# Interface mutations in a minibinder against a DUF5996 family protein

The target was a DUF5996 family protein from Macrococcus armenti, and the sequence used may represent one domain of it. The site combined helices from both ends of that sequence with neighbouring loops, presenting aliphatic and aromatic side chains among charged ones.

Target sequence: MEKEKETMHMLTQILGNYKPATAFQEPQWAHVMLDITTQGITTGLLHYEDKYFEININLLLHKITVIVDDQSKDLPLEDGTAIKDYYKAISTFLNDKGIHLSINNKLQEMDIKTPFEDDKDHHHYQPDIAVEVLKLKHRI

Starting design, a helical minibinder of 92 residues: SKEELIEKLEELLREAKEEAEDLKERYKDDPDRQEYLKKLQSYIEKLERLIAELKTVNSEDIFDVFSKHFFPVFFNPSAFIDIAFALIEFLN

The two are predicted to dock like this:
Amino acid sequence: MEKEKETMHMLTQILGNYKPATAFQEPQWAHVMLDITTQGITTGLLHYEDKYFEININLLLHKITVIVDDQSKDLPLEDGTAIKDYYKAISTFLNDKGIHLSINNKLQEMDIKTPFEDDKDHHHYQPDIAVEVLKLKHRI
Amino acid sequence: SKEELIEKLEELLREAKEEAEDLKERYKDDPDRQEYLKKLQSYIEKLERLIAELKTVNSEDIFDVFSKHFFPVFFNPSAFIDIAFALIEFLN
Repeated sequence: MEKEKETMHMLTQILGNYKPATAFQEPQWAHVMLDITTQGITTGLLHYEDKYFEININLLLHKITVIVDDQSKDLPLEDGTAIKDYYKAISTFLNDKGIHLSINNKLQEMDIKTPFEDDKDHHHYQPDIAVEVLKLKHRI
Repeated sequence: SKEELIEKLEELLREAKEEAEDLKERYKDDPDRQEYLKKLQSYIEKLERLIAELKTVNSEDIFDVFSKHFFPVFFNPSAFIDIAFALIEFLN
């Protein structure tokens, strides 16, 4: 289950890099500014110019929801879809709605791995494992 | 095995302690990082207590130990993911 864990960590890294966090600028720390909800992980409410947006990982319904003001897009979380695909879909929707953020440059400035846009190696989302992760929240 | 679970938890504890030491040195005058540091130190203390009790019980009692101790593993998504996967691997 190492690949499934790494894929889930990389999903949180995408979300974390959209959250403006002056206290934690290193990519390995991006995820600490996220919130845990009853169904997954969220950026919470973010602000860009005259717009508000939010990105949610739903481990029960197996999707990422990107919300910009009164509009949203769901992206299925599934085995075989890679980090580069999730990143491209998120960034394209945000850009189409007027939110022009470039987050890849932070990863390239660090002593770190493949940029999100090139990450084809993390493609191991397993819905049954995601549900077990949520179930463990209630047991512990 | 219980021993493998404890080894993974001890690795997480070591990593959390290293993170706490790094925060103390680099960001000692940053209030936002100091608030996170308090949460991280609370997590470290609770993880230490959890590991200590896990070493005293049989493998069939592992979940009882987790359930008995309120464990705020959810202060940080990375810690949540790591603990959850360690438990799933133990159960399988």

All structures and binding outcomes were predictions from a modelled interface, not measurements. In each trial, a script introduced mutations into the best design so far, termed the incumbent, and the variant was compared with it. Mutations always refer to the binder.

## The target loops and binder helices 1 to 5

Trial 1 evaluated D22E with R33F, and the predicted effect on binding was favorable. In binder helix 2, Arg33 had hydrogen-bonded to the backbone of target Ala23 and rested against Phe24. Phe33 found no lasting partner, nor did either acid at position 22, and binder Tyr36 lost target Trp29. These contacts did not explain the gain. Both mutations were carried forward.

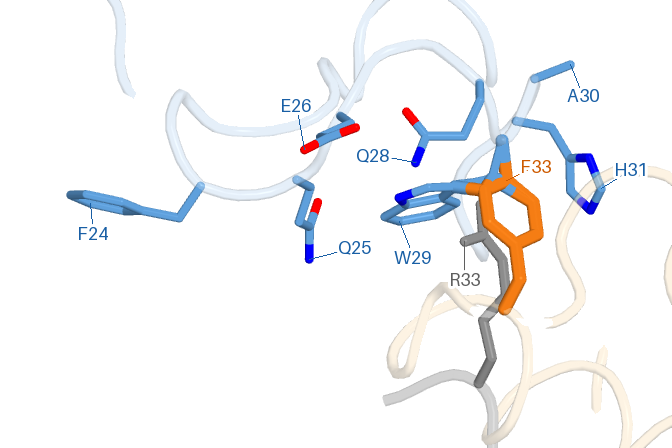
R33F, with the old side chain in gray, the new one in orange, and target residues including Phe24, Glu26 and Trp29 in blue. Throughout, dashed lines are the polar contacts of just the one model drawn; the text counts only contacts that most of the models share.

In trial 2, F33A with I62V was predicted to leave binding essentially unchanged. The small Ala33 met target Phe24, while position 62 stayed out of the interface. Binder Glu22 gained a hydrogen bond to target Gln28, and binder Tyr36 recovered target Trp29, without evident benefit. The incumbent was retained.

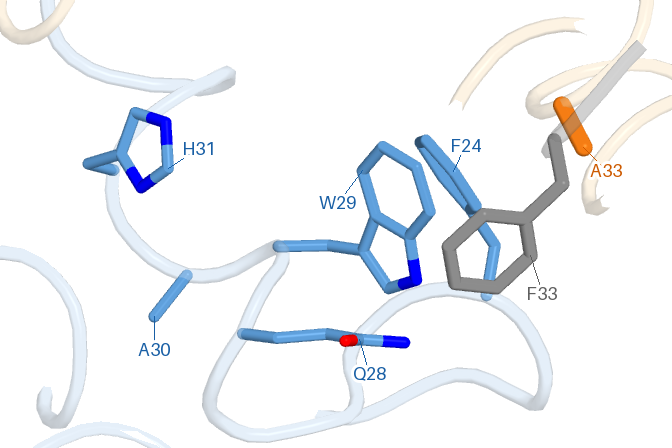
F33A beside target Phe24, Gln28 and Trp29.

Trial 3, F33Y with D82F, yielded a binder expected to grip the target far less firmly than the incumbent. Tyr33 reached target Trp29, but Phe82 in helix 5 only grazed target Lys5 and could not replace the hydrogen bond from Asp82 to target His9. That loss was a plausible cause, although binder Ser78 gained hydrogen bonds to target His9 and Gln13. Neither mutation was kept.

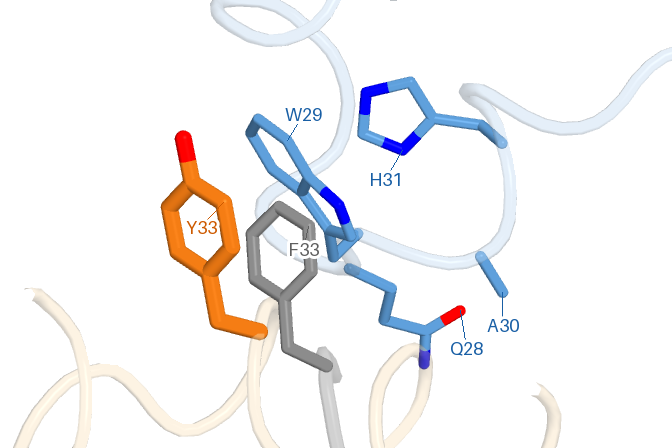
F33Y near target Gln28, Trp29, Ala30 and His31.

For R26T, F74K and F80Q in trial 4, the computed verdict was strongly unfavorable, and the set was discarded. Binder Phe74 and Phe80 had both covered target Ile36 and Lys137. Lys74 merely brushed target Leu34 and Asp35, Gln80 lost target Val133, and Thr26 gave up a marginal contact with target Gln28. Placing polar groups where rings had covered a largely nonpolar surface probably accounted for the decline.

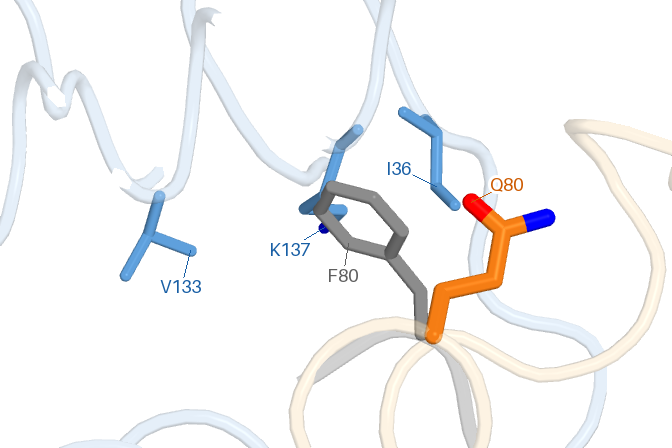
F80Q with target Ile36, Val133 and Lys137.

In trial 5, F33A with F70R was predicted to strengthen binding, and this variant became the incumbent. Ala33 again lay against target Phe24. In helix 4, Phe70 had only skimmed target Ile140, and Arg70 had no consistent partner. A charged residue may have suited this peripheral position better than a ring. The neutral result of trial 2 pointed toward F70R, but neither mutation was tested alone.

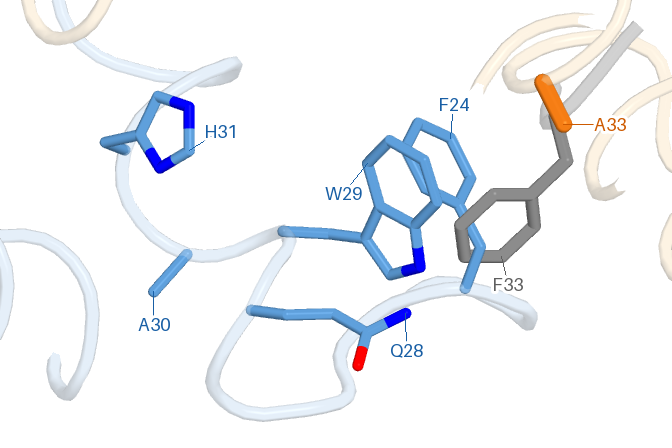
F33A with target Phe24, Trp29 and His31.

Trial 6 combined F71K, P77A and A84M, giving a binder modelled to hold the target more firmly. Where Ala84 had reached only target Val133, the longer, flexible Met84 also reached Leu136 and Ile140, displacing binder Leu87 as a close partner of both. Binder Leu91 gained target Leu136. Ala77 kept target Leu34 but lost the proline's contacts with Ile36 and Ile41, and Lys71 lost a faint contact with target Ile140. Better filling of the hydrophobic surface by methionine was a reasonable, though unisolated, explanation. All three mutations were carried forward.

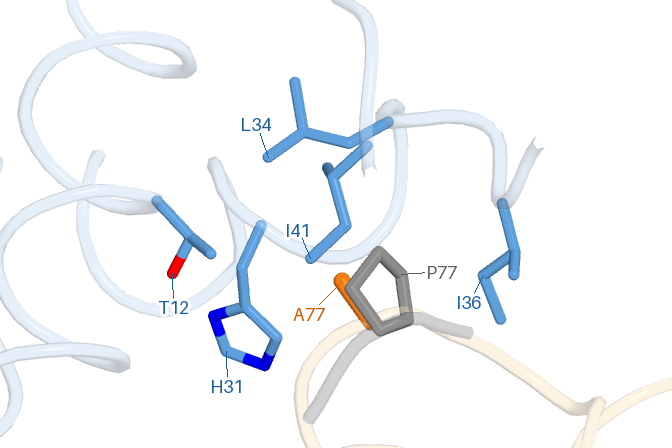
P77A among target Leu34, Ile36 and Ile41.

## The rim near target Met1 and Phe24

Trial 7 assessed E18A with E89D, and the prediction was neutral. Binder position 18 engaged the target in neither form. Shortening the acid at position 89 reduced its packing against target Met1 to a light touch, suggesting that this contact mattered little. The incumbent stood.

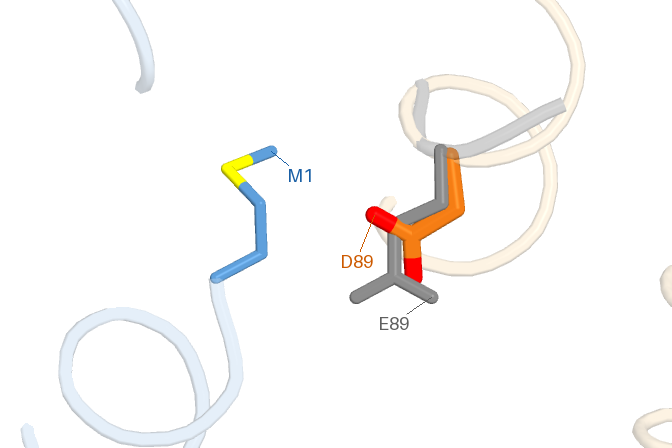
E89D next to target Met1.

In trial 8, D30N with V65A was predicted to make little difference to binding and was not adopted. Binder Asp30 had grazed target Ala23 and Phe24, whereas Asn30, whose amide can donate a hydrogen bond, bonded to the Ala23 backbone. Position 65 remained without a partner. Binder Ser67 also bonded to the backbone of target Ile140, and binder Leu87 regained target Leu136, with no net advantage.

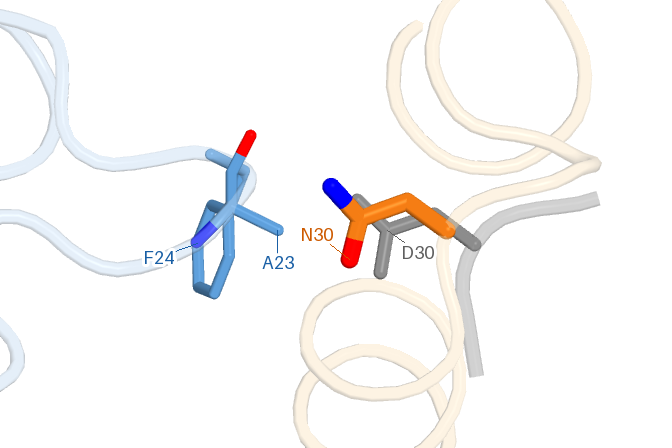
D30N beside target Ala23 and Phe24.

Trial 9, D32M with N92Y, produced a binder expected to grip about as firmly as the incumbent, which was kept. Asp32 had rested on target Phe24, while Met32 only brushed Ala23. At the binder's terminus, Tyr92 lost the asparagine's slight contact with target Met1. Neither larger side chain found a surface to cover, although binder Val73 picked up target Ile140.

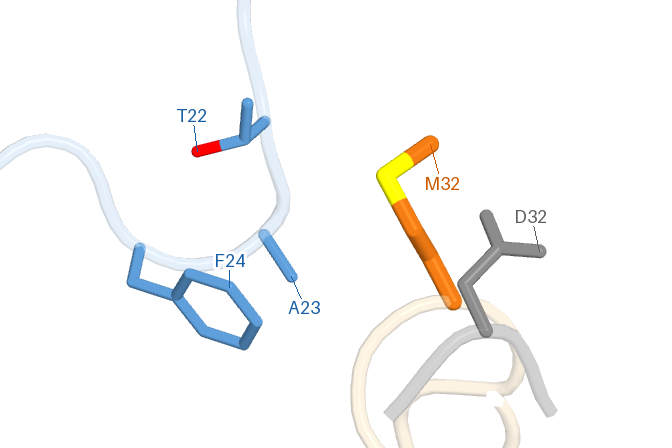
D32M near target Thr22, Ala23 and Phe24.

## The target's terminal helices

Trial 10 evaluated R70Y, F74I and F85H, and the predicted effect was unfavorable. Binder Phe85 had nestled among target Met1, Glu4, Lys5, Met8 and Ile129. The smaller, more polar His85 hydrogen-bonded to Glu4 but lost Ile129. Ile74 lost target Lys137 and scarcely reached Ile36, while Tyr70 preserved the contact with target Ile140 that Arg70 had by then acquired. Reduced packing at position 74, 85 or both was the likely cost, and the mutations were dropped.

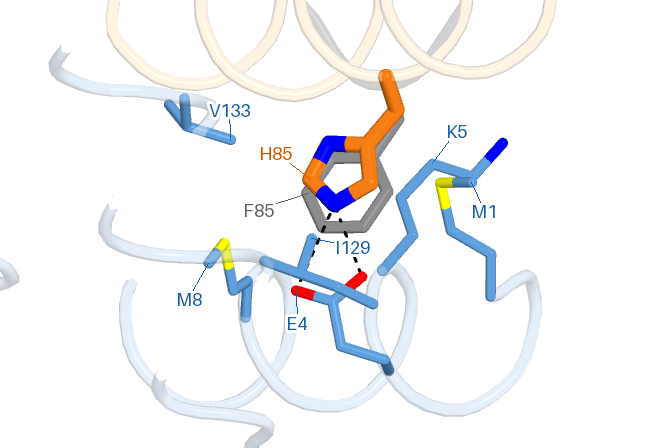
F85H among target Met1, Glu4, Lys5, Met8 and Ile129.

In trial 11, F63I with S67E was predicted to leave binding much as it was. In helix 3, Phe63 had lain against target Leu136 and Arg139, whereas Ile63 only skimmed Arg139 and Ile140. Binder Glu67 and Val73 settled against target Ile140, and binder Met84 and Leu87 gained target Lys137 and Leu136, respectively, perhaps compensating for the missing ring. The incumbent remained.

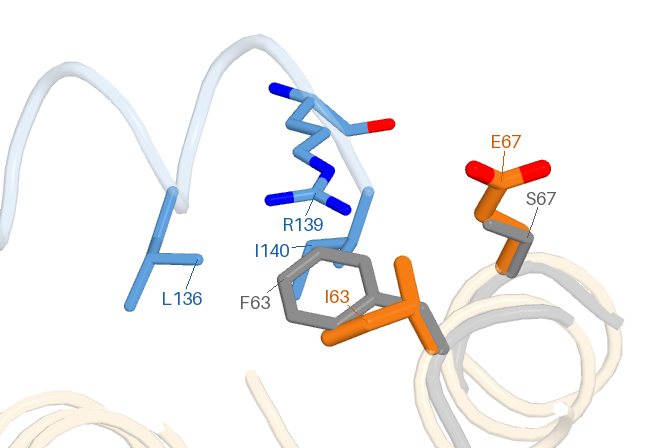
F63I and S67E with target Leu136, Arg139 and Ile140.

Trial 12 introduced A77P, S78I and I88L, and the modelled grip roughly matched the incumbent's. Pro77 recovered target Ile36 and Ile41, and Ile78 extended the serine's contact with target His31 to His9 and Thr12. The differently branched Leu88 kept target Met1, Glu132 and Leu136 but lost Val133. That loss, and the approach of binder Glu89 to the like-charged target Glu2, may have offset the added packing. None of the mutations was kept.

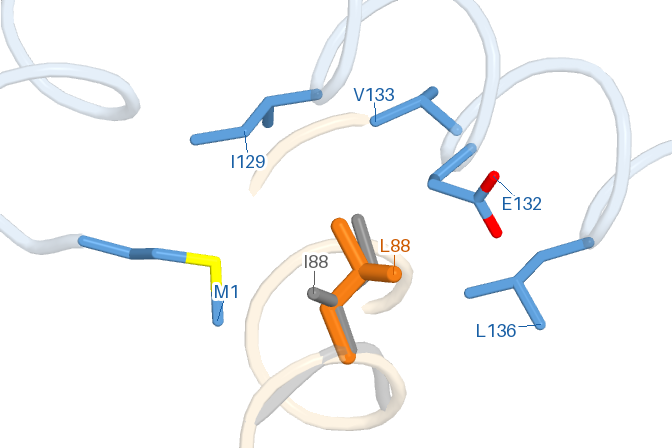
I88L with target Met1, Glu132, Val133 and Leu136.

For Y27W, F63D and F85D in trial 13, the computed call was strongly unfavorable, and the variant was rejected. It could not be placed reliably on the target, so its contacts were unknown. In the incumbent, Tyr27 had hydrogen-bonded to target Glu26, Phe63 had covered target Leu136 and Arg139, and Phe85 had bridged the target's terminal helices. Aspartates probably suited these surfaces poorly, since they are short and costly to bury, and Asp85 might also have been repelled by target Glu4.

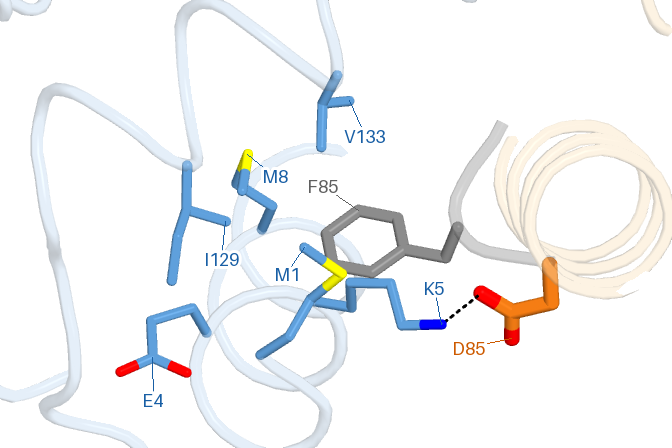
F85D with target Met1, Glu4, Met8 and Ile129.

## The Phe24 to Trp29 loop and the adjoining helical surface of the target

In trial 14, L23Y with E89N was predicted to have no appreciable effect on binding. Tyr23 preserved the leucine's packing against target Trp29 and added a hydrogen bond to it, while Asn89 largely withdrew from target Met1. Binder Phe63 and Val73 gained target Ile140, but binder Lys8 approached the similarly charged target Lys5. The changes may have cancelled, and the incumbent stayed.

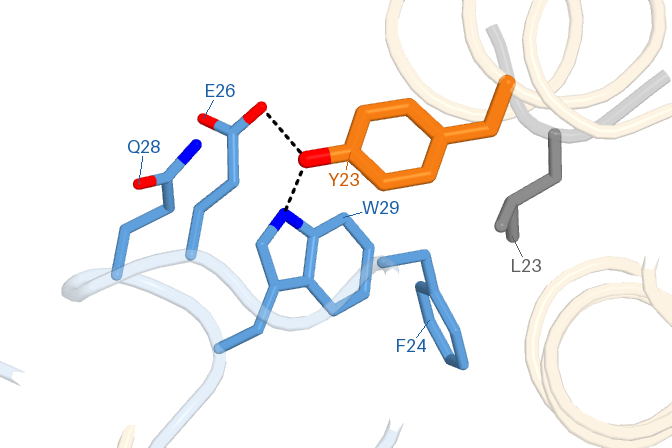
L23Y beside target Phe24, Glu26, Gln28 and Trp29.

Trial 15, F74H with D82P, gave a binder expected to hold far less firmly, and it was set aside. His74 maintained the contact with target Lys137, but Pro82 forfeited the hydrogen bond to target His9 and only grazed Lys5. Lacking a backbone amide hydrogen, proline may also have distorted helix 5. Contacts shifted elsewhere, with binder Tyr27, Asp32 and Ala77 losing their partners. Together with trial 3, this implicated Asp82 without isolating it.

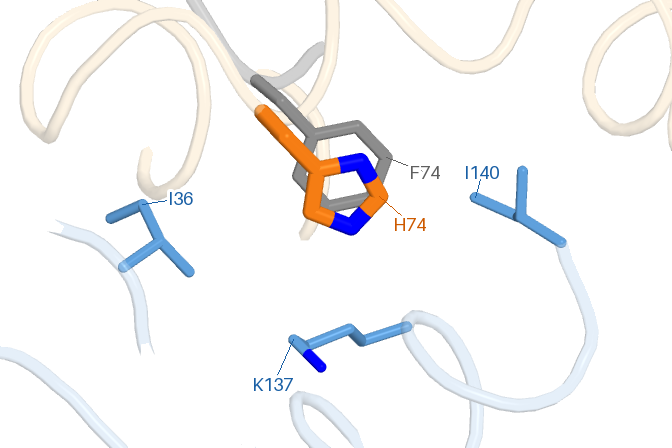
F74H near target Ile36, Lys137 and Ile140.

Trial 16 examined Y27M, D32N and L87V, and the predicted effect was neutral. Met27 exchanged the tyrosine's hydrogen bond to target Glu26 for nonpolar contact with Phe24, and Asn32 kept target Phe24 while adding Ala23. Val87 closed onto target Leu136 as binder Leu91 left it. These appeared to be even trades, and the incumbent was retained.

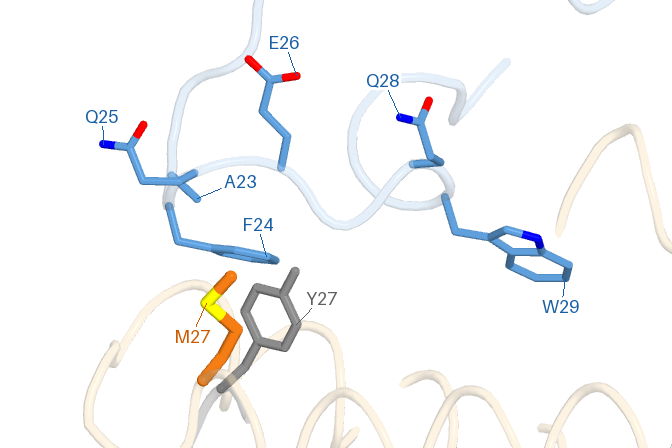
Y27M with target Ala23, Phe24 and Glu26.

In trial 17, F80V, L87F and L91Q were predicted to weaken binding greatly and were discarded. Val80 kept target Ile36 but fell short of Val133 and Lys137. Phe87 engaged target Leu136 and Ile140 more fully, whereas polar Gln91 loosened from Leu136 and binder Phe63 shifted from it to Ile140. As in trial 4, replacing Phe80 removed its contact with target Val133, suggesting that the ring's reach mattered.

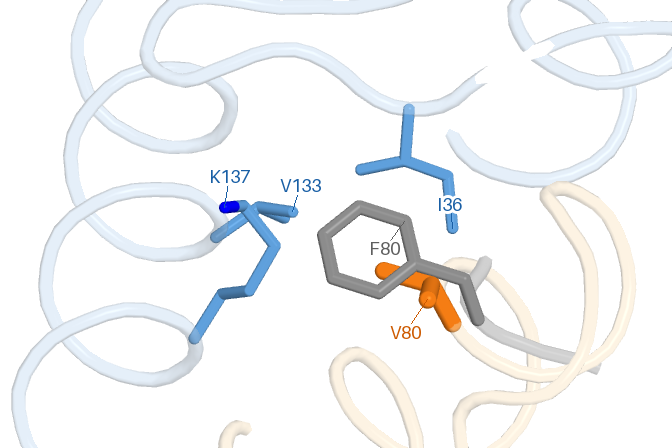
F80V against target Ile36, Val133 and Lys137.

Trial 18, Y36V with S67H, yielded a binder computed to grip about as firmly as the incumbent. Tyr36 had spanned target Phe24 and Val32, while the smaller Val36 met Trp29 instead, and binder Asp32 also lost Phe24. His67 turned the serine's glancing contact with target Ile140 into a hydrogen bond to its backbone. The target loop seemed to accept alternative packing, but neither mutation was adopted.

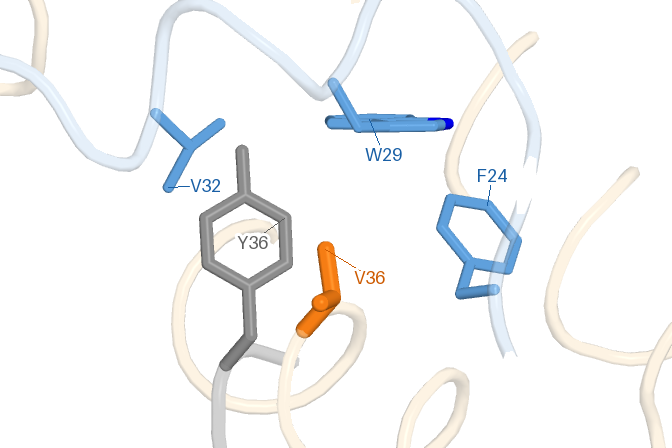
Y36V among target Phe24, Trp29 and Val32.

Trial 19 evaluated L23I with D61E, and the prediction was neutral. Ile23 lay against target Trp29 as leucine had, consistent with their similar size and hydrophobicity. Neither acid at binder position 61 made a persistent contact, and the incumbent was unchanged.

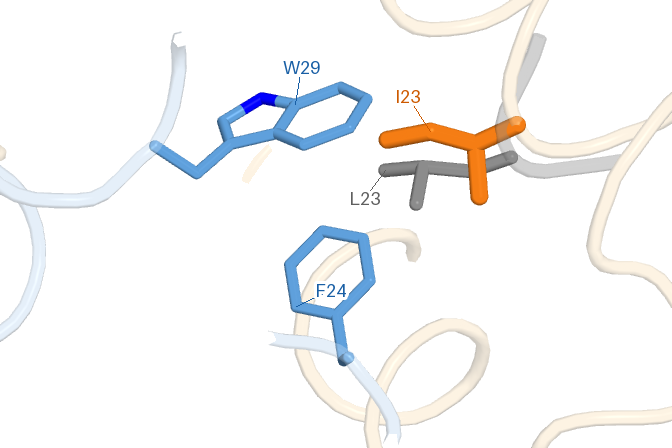
L23I beside target Phe24 and Trp29.

## The whole interface

The best design was that of trial 6, which carried D22E, R33A, F70R, F71K, P77A and A84M relative to the start and was predicted to bind far better.

Final sequence: SKEELIEKLEELLREAKEEAEELKERYKDDPDAQEYLKKLQSYIEKLERLIAELKTVNSEDIFDVFSKHRKPVFFNASAFIDIMFALIEFLN

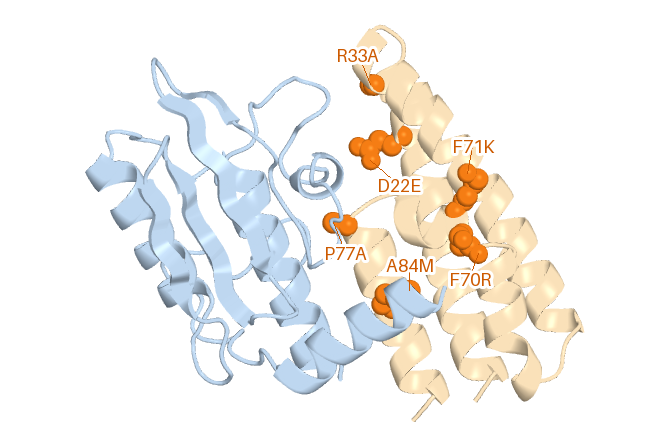
The final complex, with the target in pale blue, the binder in pale orange and side chains that differ from the start as orange spheres.

The predictions favored an interface carried by the hydrophobic face of binder helix 5, although every trial combined mutations and individual roles remained inferences. Large aromatic residues suited position 80, across target Ile36, Val133 and Lys137, and position 85, between the target's first helix and Ile129. Binder Ile81, Met84 and Ile88 supplied nonpolar packing around target Met8, Val133 and Leu136, with Phe74 alongside on target Lys137. Binder position 82 appeared to need a hydrogen-bond partner for target His9, as aspartate provided.

At the margins, the favored design had alanine at binder positions 33 and 77 and basic residues at 70 and 71. Leucine, isoleucine or tyrosine served at position 23 against target Trp29, and extra peripheral hydrogen bonds brought no clear gain. The predictions argued against small or polar replacements for binder Phe80, polar or charged ones for Phe85, and phenylalanine or proline in place of Asp82. Every variant that replaced Phe74 also fared worse, though always alongside a change at one of those three positions.